Side-chain swaps in a minibinder against a DUF6273 domain-containing protein

This site, on a DUF6273 domain-containing protein from Bacteroidota, poses a problem of mixed chemistry. It is built mostly from loops, where aromatic rings lie among asparagines and charged side chains, so a binder has to cover nonpolar surface while leaving polar groups with partners. The binder here is a 63-residue minibinder. All structures and outcomes are computed rather than measured, with each effect drawn from a comparison of predicted interfaces.

Target sequence: MAKDDIISFGNYRWRMLDIKEGKALVITEDIIALRWYNNAFVEISWAECELRNYLNHEFYNSFNQVEKARIITVINSNPDNPWFKTKGGIDTMDSIFLLSIEEVCRYFGDSKENMLTKGKQKWLIDDENNRERQAKFGSEYHWWRLRSPGYYGRTSASVNANGNVYVRGNGVFGKPKDSGGIRPALWLKLED

Starting binder: MFEGYDVIITDEEGNILPVDELSKEDREEVRHIIFNMKHNGKSSVTDMVMLQGDKTYTVEVKK

This is the structural model for those sequences.
């Protein structure tokens, strides 16, 4: 198995982002649902938002017991927004999570330099790695959420449909028709 | 002001905030909504934002 391989796990197809001894970080290949980050338009971070609660309860419990045994619970750091310094919040214990700005920049090509250096477009990272970050909801490319905060506490960062990383972010809540895509990620135990 | 786009801004009670009454800061917020709509390949968007300091509004944009 190698980085960028596509595997089936549960009812989804997953892309391998990182491989360590006995485990792999995976993310759904496609956007699997449209959901808000939170259930109200308030200042909130990953630790307390409704989307994290959904992913680690209802979504997690949609897997059977054999599948759950392969999902590794990890401690995630939640760094502040690299450009706007909006607080990312406390470390979280997550079985299922969304990628951060740092992680999307690390795992879809290498955009670390662009993340560390605020570019000409002060709102987003737009580089050669856009294509790798794109994801579909059904037949169309669609934007998808990251767990990282946006430019203030009522926003979270995202990846736009054209694959740029929207560091400024989108509102954590809004009207139903404009909710953002989710691409769950997890650490999966690899079998021999 | 938002050339080529229809923009409707309403408060939580349904009252319209006329676009020509927006401060420079509030206009810039609407421009970011339009910018992001374009980068998502959409011709319309609805979003919630804080304008006029601490007040929540719904912004609807149509191309």
């Amino acid at each position: 198995m190698a980085k960028d391989d596509i595997i089936s796990f549960g009812n989804y197809r997953w892309r391998m982002l990182d491989i360590k001894e006995g485990k792999a970080l995976v993310i759904t290949e496609d956007i699997i649902a449209l959901r808000w980050y939170n259930n109200a338009f308030v200042e909130i971070s990953w630790a307390e938002c409704e989307l994290r609660n959904y992913l680690n309860h209802e979504f997690y419990n949609s897997f059977n017991q054999v599948e759950k045994a392969r999902i590794i619970t990890v401690i995630n750091s939640n760094p502040d927004n690299p450009w706007f310094k909006t607080k990312g919040g406390i470390d979280t214990m997550d079985s299922i999570f969304l990628l951060s700005i740092e992680e999307v920049c690390r795992y879809f090509g290498d955009s670390k330099e662009n993340m560390l250096t605020k570019g000409k477009q002060k709102w987003l990272i737009d580089d050669e790695n856009n294509r790798e970050r794109q994801a579909k909801f059904g037949s169309e490319y669609h934007w998808w959420r990251l767990r990282s905060p946006g430019y203030y506490g009522r926003t979270s960062a995202s990846v736009n449909a054209n694959g740029n990383v929207y560091v400024r972010g989108n509102g954590v809540f809004g009207k139903p028709k404009d909710s953002g895509g989710i691409r769950p990620a997890l650490w999966l135990k690899l079998e021999d | 002001m938002f050339e080529g786009y229809d923009v409707i801004i309403t408060d939580e009670e349904g009252n319209i905030l006329p676009v020509d009454e927006l401060s420079k800061e509030d206009r810039e917020e609407v421009r970011h909504i339009i910018f992001n709509m374009k980068h998502n390949g959409k011709s319309s968007v609805t979003d919630m934002v804080m304008l006029q300091g601490d007040k929540t509004y719904t912004v609807e944009v149509k191309k």

The starting binder meets the target through its first helix (Glu29, His32, Phe35, Asn36, His39 and Asn40), its second strand (Thr46, Met48 and Met50) and its third strand (Thr56). Every swap is made in the binder, and each candidate is built on and compared with the baseline, the best design so far.

Candidate 1. What is modeled here is tyrosine in place of Glu29 with valine in place of Asn36, and the pair appears to impair binding severely. In the baseline, Glu29 forms a salt bridge with target Arg168 and a hydrogen bond with target Tyr151, while Asn36 hydrogen-bonds to target Asn160 and rests against target Tyr166. Tyrosine lacks the charge and valine the amide, so either could be responsible, but the candidate cannot be placed reliably on the target. The starting design stays the baseline.

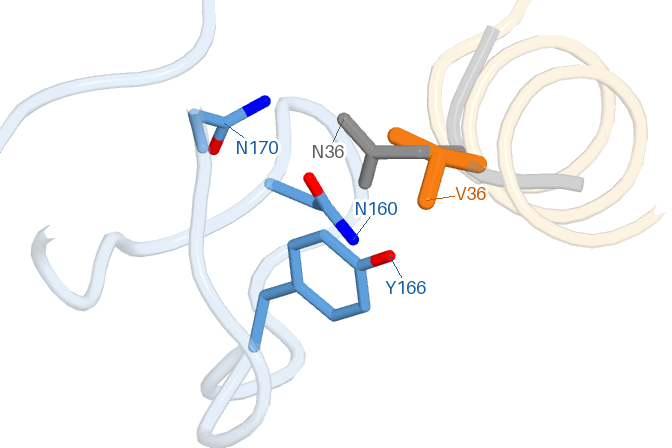
Valine in place of Asn36, laid onto the baseline pose near target Asn160, Tyr166 and Asn170, with the old side chain gray, the new one orange and target residues blue. Here and below, any dashes link polar atoms that lie close in one sampled model; the discussion ignores those that don't recur across predictions.

Candidate 2. As for glutamine in place of Asn40 with valine in place of Lys42, the binder is predicted to bind about as well as before. Asn40 lies against target Trp143, Asn160 and Ala161, hydrogen-bonding to Asn160 and the Ala161 backbone. The longer glutamine keeps only the contacts with Asn160. In a binder loop, Lys42 grazes target His142, and valine finds no lasting partner. The contacts do not explain why these losses cost nothing, and neither swap is kept.

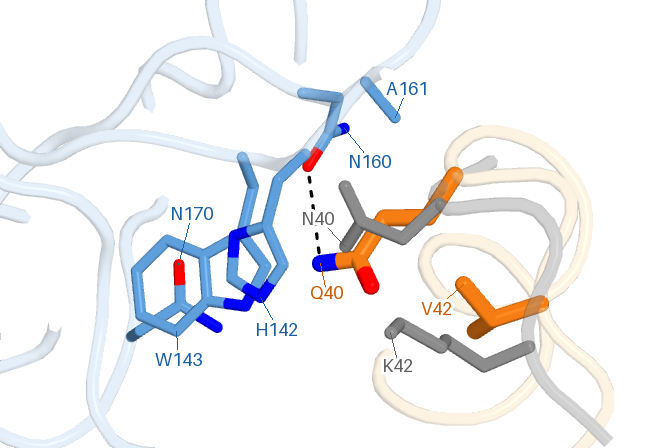
Glutamine in place of Asn40 and valine in place of Lys42, with target His142, Trp143, Asn160 and Ala161.

Candidate 3. Judged against the baseline, the candidate with glutamine in place of Phe35 and methionine in place of Asn36 has a far looser predicted hold on the target. These neighboring helix swaps remove the ring that covers target Leu124 and the amide that bonds to target Asn160. No dependable pose emerges, and the loss cannot be assigned to either swap. Both are dropped.

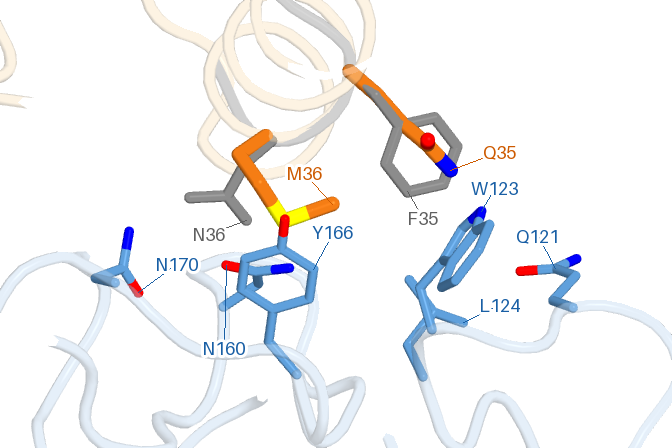
Glutamine in place of Phe35 and methionine in place of Asn36, laid onto the baseline pose near target Leu124, Asn160 and Tyr166.

Candidate 4. Given aspartate in place of Glu29 and methionine in place of His32, the candidate is expected to fall short of the baseline in binding. His32 both touches and hydrogen-bonds to target Trp123 and Arg168, and methionine is poorly suited to replace those bonds. Aspartate keeps the charge of Glu29 but, one carbon shorter, may struggle to reach target Tyr151 and Arg168. With the new pose uncertain, both explanations remain conjecture. The baseline stands.

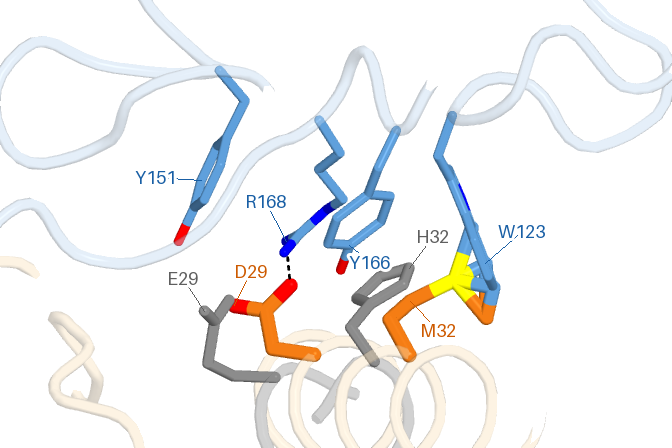
Aspartate in place of Glu29 and methionine in place of His32, with target Trp123, Tyr151 and Arg168.

Candidate 5. Arginine in place of His39, together with alanine in place of Glu60, is expected to lower affinity. His39 sits against target Asn160 and hydrogen-bonds to target Asn162 and Asn164, whereas Glu60, on the third strand, has no persistent target contact. A long, charged arginine may fit this asparagine cluster less well than a compact ring, though the swaps are not separated and the pose is unresolved. Neither is kept.

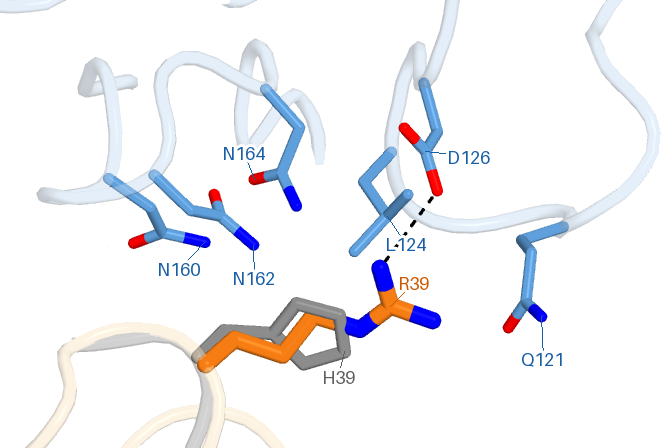
Arginine in place of His39, with target Leu124, Asn160, Asn162 and Asn164.

Candidate 6. Assuming the binder acquires glutamate in place of both Phe35 and Thr58, the complex is predicted to be more stable. Glu35 gives up the contact with target Leu124 and gains no steady replacement. On the third strand, where Thr58 has no regular partner, Glu58 reaches target Lys175 and forms a salt bridge. Binder His39 also gains a backbone-to-backbone hydrogen bond with target Asn162. The credit cannot be divided, but the ring at position 35 is evidently dispensable. This candidate becomes the baseline.

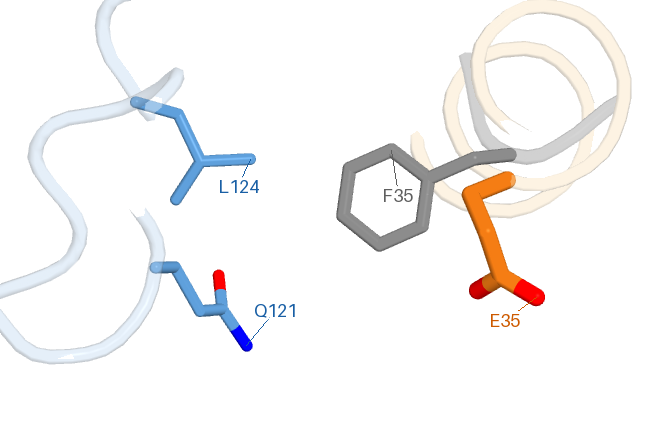
Glutamate in place of Phe35, with target Gln121 and Leu124.

Candidate 7. Lysine in place of Glu29 is modeled next, and it appears to impair binding greatly. The salt bridge to target Arg168 and the hydrogen bond to target Tyr151 give way to glancing contacts, and the binder shifts. Because this swap comes alone, it points to a need for the acid, probably because a positive side chain is repelled where a negative one pairs with arginine. Glu29 stays.

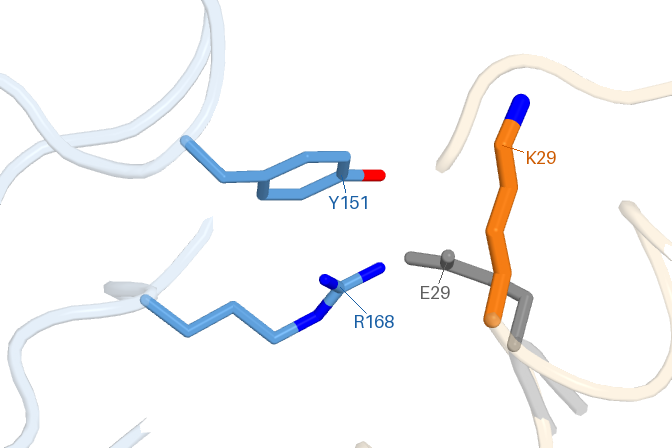
Lysine in place of Glu29, with target Tyr151 and Arg168.

Candidate 8. With glutamine in place of Asp47 and threonine in place of Glu58, the binder ends up with better predicted binding. On the second strand, Asp47 only skims target Gly171 and Asp178, and Gln47 is similarly light against target Asn170 and Gly171. Restoring Thr58 sacrifices the salt bridge to target Lys175, so that bridge is not essential. Removing a negative charge near target Asp178 may relieve repulsion, although neither swap is isolated. The new baseline carries Glu35 and Gln47, with threonine back at position 58.

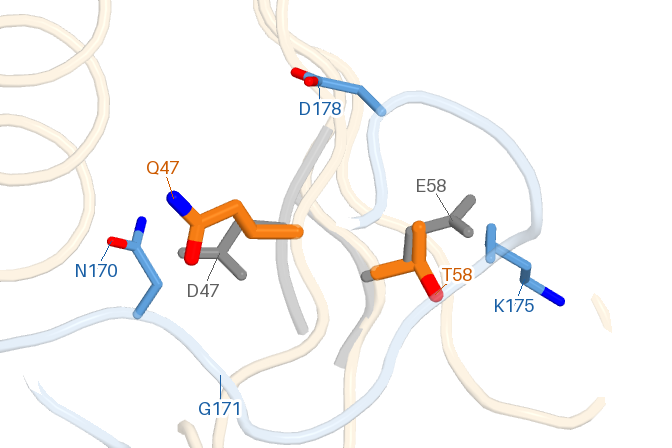
Glutamine in place of Asp47 and threonine in place of Glu58, with target Asn170, Gly171, Lys175 and Asp178.

Candidate 9. Against this baseline, the candidate with asparagine in place of Met48 has a much looser modeled hold. Met48 nestles among target Phe41, Phe173 and Gly174. Asparagine keeps the Phe41 contact and hydrogen-bonds to the Phe173 backbone, but the rest of the packing goes and the pose moves. One polar bond seems a poor exchange for covering this aromatic patch, and the swap is dropped.

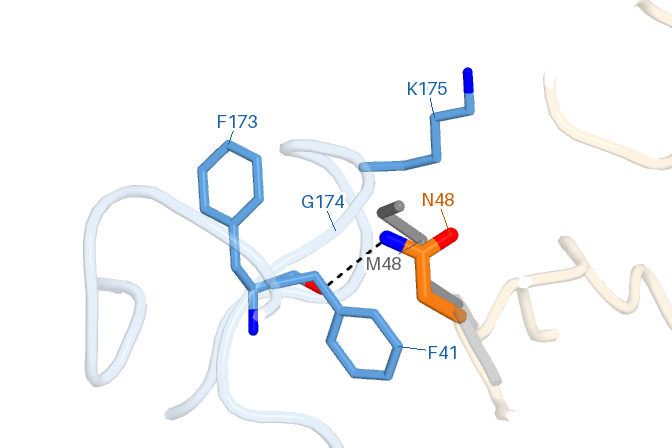
Asparagine in place of Met48, with target Phe41, Phe173 and Gly174.

Candidate 10. Given lysine in place of Met50, the candidate is expected to bind less well than the baseline. In the baseline, Met50 lies against target Phe41, Tyr152 and Arg154. Lysine still meets Tyr152 and adds a backbone hydrogen bond to it, but loses the other packing and brings its positive charge close to Arg154. Repulsion and lost nonpolar contact plausibly outweigh the new bond. Met50 stays.

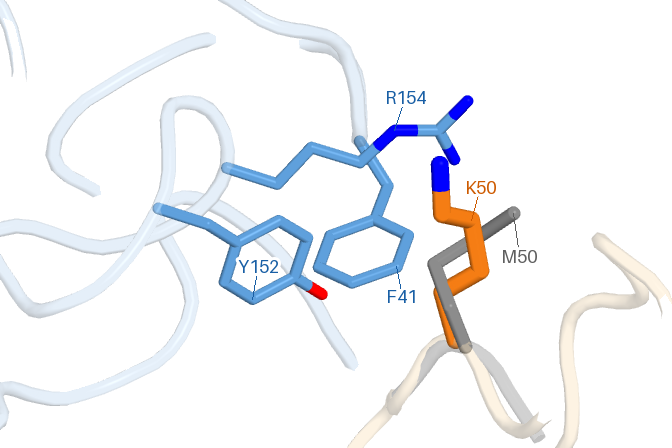
Lysine in place of Met50, with target Phe41, Tyr152 and Arg154.

Candidate 11. Glutamine in place of Asn40, this time alone, is expected to lower affinity sharply. The candidate has no trustworthy placement to compare with the fit of Asn40 against target Trp143, Asn160 and Ala161. An extra carbon may misalign the amide, yet candidate 2 tolerates the same swap alongside Val42 on the starting design. Its cost therefore seems to depend on the surrounding sequence, in a way the contacts do not explain. Asn40 is retained.

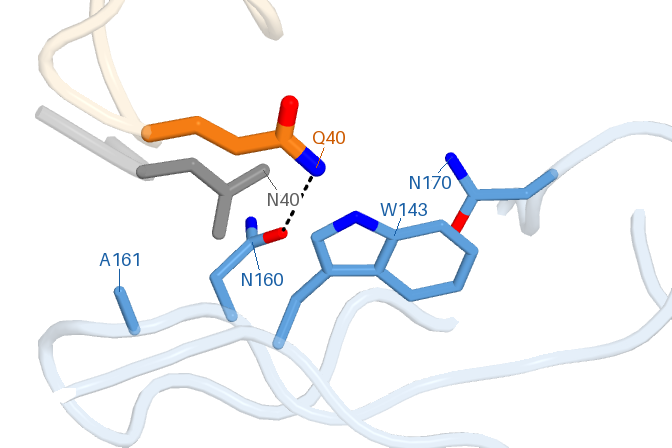
Glutamine in place of Asn40, with target Trp143, Asn160 and Ala161.

Candidate 12. If the binder takes tryptophan in place of Glu29 and alanine in place of Val49, the complex is predicted to be far less stable. Val49, on the second strand, only brushes target Phe41 and Tyr152, while a bulky, neutral tryptophan cannot replace the salt bridge to target Arg168. Position 29 is the likelier cause in view of candidate 7, but the swaps are paired and the pose is unsettled. Both are discarded.

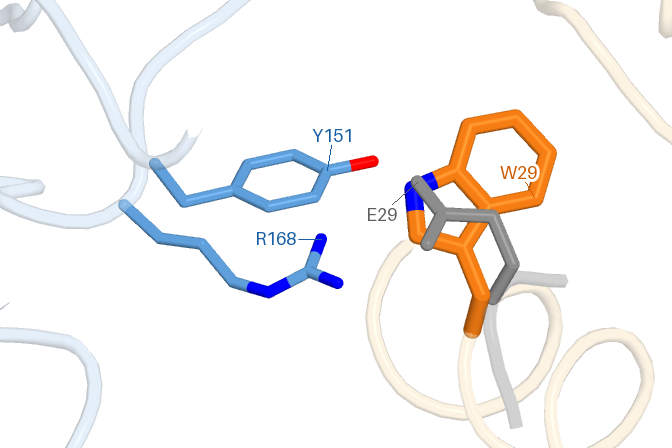
Tryptophan in place of Glu29, laid onto the baseline pose near target Tyr151 and Arg168.

Candidate 13. The swaps modeled here are glutamine in place of Glu29 and serine in place of Thr58, and they appear to impair binding. Glutamine touches target Tyr151 and preserves the hydrogen bond to it, but forms no salt bridge with target Arg168. Serine loses a faint contact with target Lys175. Although serine may contribute, the result suggests that glutamate's shape without its charge is insufficient. The baseline is unchanged.

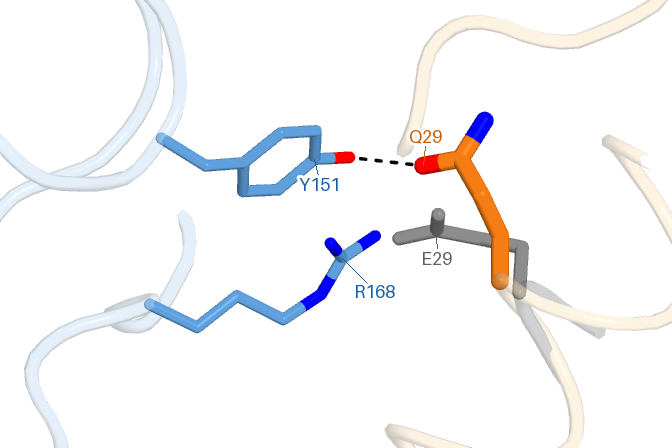
Glutamine in place of Glu29, with target Tyr151 and Arg168.

Candidate 14. As for leucine in place of Met48, the binder ends up with weaker predicted binding. Leucine meets target Phe41, Phe173 and Gly174 just as methionine does, so the contacts alone do not account for the decline. Perhaps the flexible, unbranched methionine settles against the rings more closely. Met48 stays.

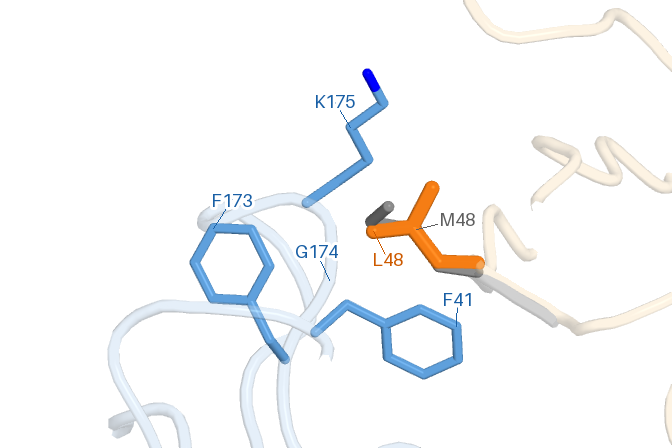
Leucine in place of Met48, with target Phe41, Phe173 and Gly174.

Candidate 15. Judged against the baseline, the candidate with phenylalanine in place of Asn36 has a firmer predicted hold. The hydrogen bond to target Asn160 is lost, but the ring keeps the contact with target Tyr166 and extends to target Trp143 and Asn170. Two hydrogen bonds seen at the start also return, from binder His39 to target Asn164 and from the binder's Thr46 backbone to target Asp178. A broad aromatic face probably suits this patch. Valine and methionine may lack that advantage, though companion swaps cloud their results. Phe36 joins the baseline.

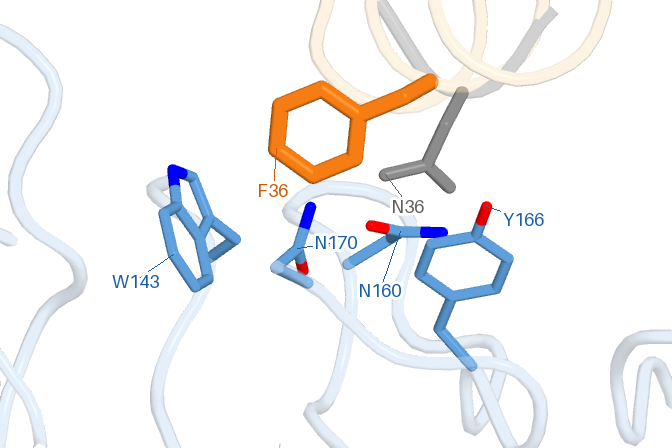
Phenylalanine in place of Asn36, with target Trp143, Asn160, Tyr166 and Asn170.

Candidate 16. Given phenylalanine in place of Asn40 and glutamate in place of Val49, the candidate is expected to fall far short of the baseline in binding. Phenylalanine cannot supply the hydrogen bonds to target Asn160 and Ala161 and may crowd target Trp143. Glutamate adds charge near target Phe41 and Tyr152. Without a credible pose or separate swaps, the cause stays open, and neither is kept.

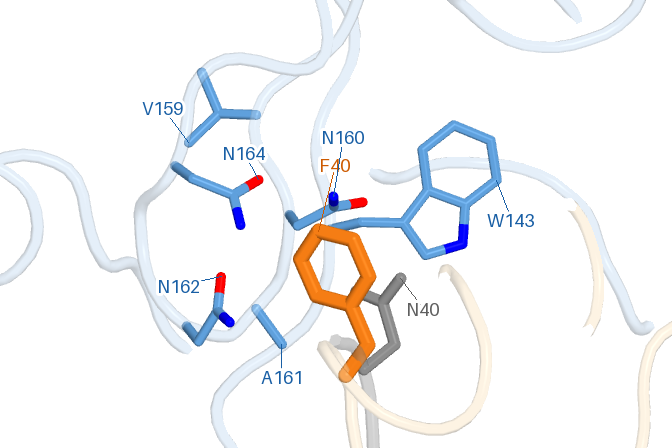
Phenylalanine in place of Asn40, laid onto the baseline pose near target Trp143, Asn160 and Ala161.

The best design overall is candidate 15, which is predicted to bind far better than the start. It carries glutamate in place of Phe35, phenylalanine in place of Asn36 and glutamine in place of Asp47, and its interface is modeled with confidence.

Final binder: MFEGYDVIITDEEGNILPVDELSKEDREEVRHIIEFMKHNGKSSVTQMVMLQGDKTYTVEVKK

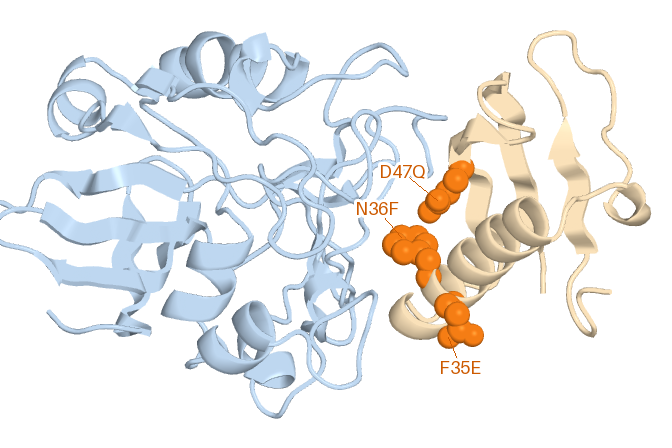
The whole final complex, with the target pale blue, the binder pale orange and the side chains that differ from the start as orange spheres.

On the binder's helix, the predictions favor glutamate at position 29 to pair with target Arg168 and Tyr151, phenylalanine at 36 against target Trp143 and Tyr166, and the short amide of Asn40 for target Asn160 and Ala161. They also support keeping His32 beside target Trp123 and Arg168 and His39 among the target's asparagines, though these two are tested only in paired swaps.

On the strands, the predictions favor methionine at 48 for target Phe41 and Phe173, and at 50 for target Phe41, Tyr152 and Arg154. Binder Thr46 and Thr56 add contacts but are never varied. Glu35 and Gln47 accompany predicted gains without being isolated, and a salt bridge from position 58 appears optional. The changes to avoid, on this computed evidence, are removing or reversing the charge at 29, enlarging residue 40, putting a short polar or branched side chain at 48, and placing a positive charge at 50 beside target Arg154.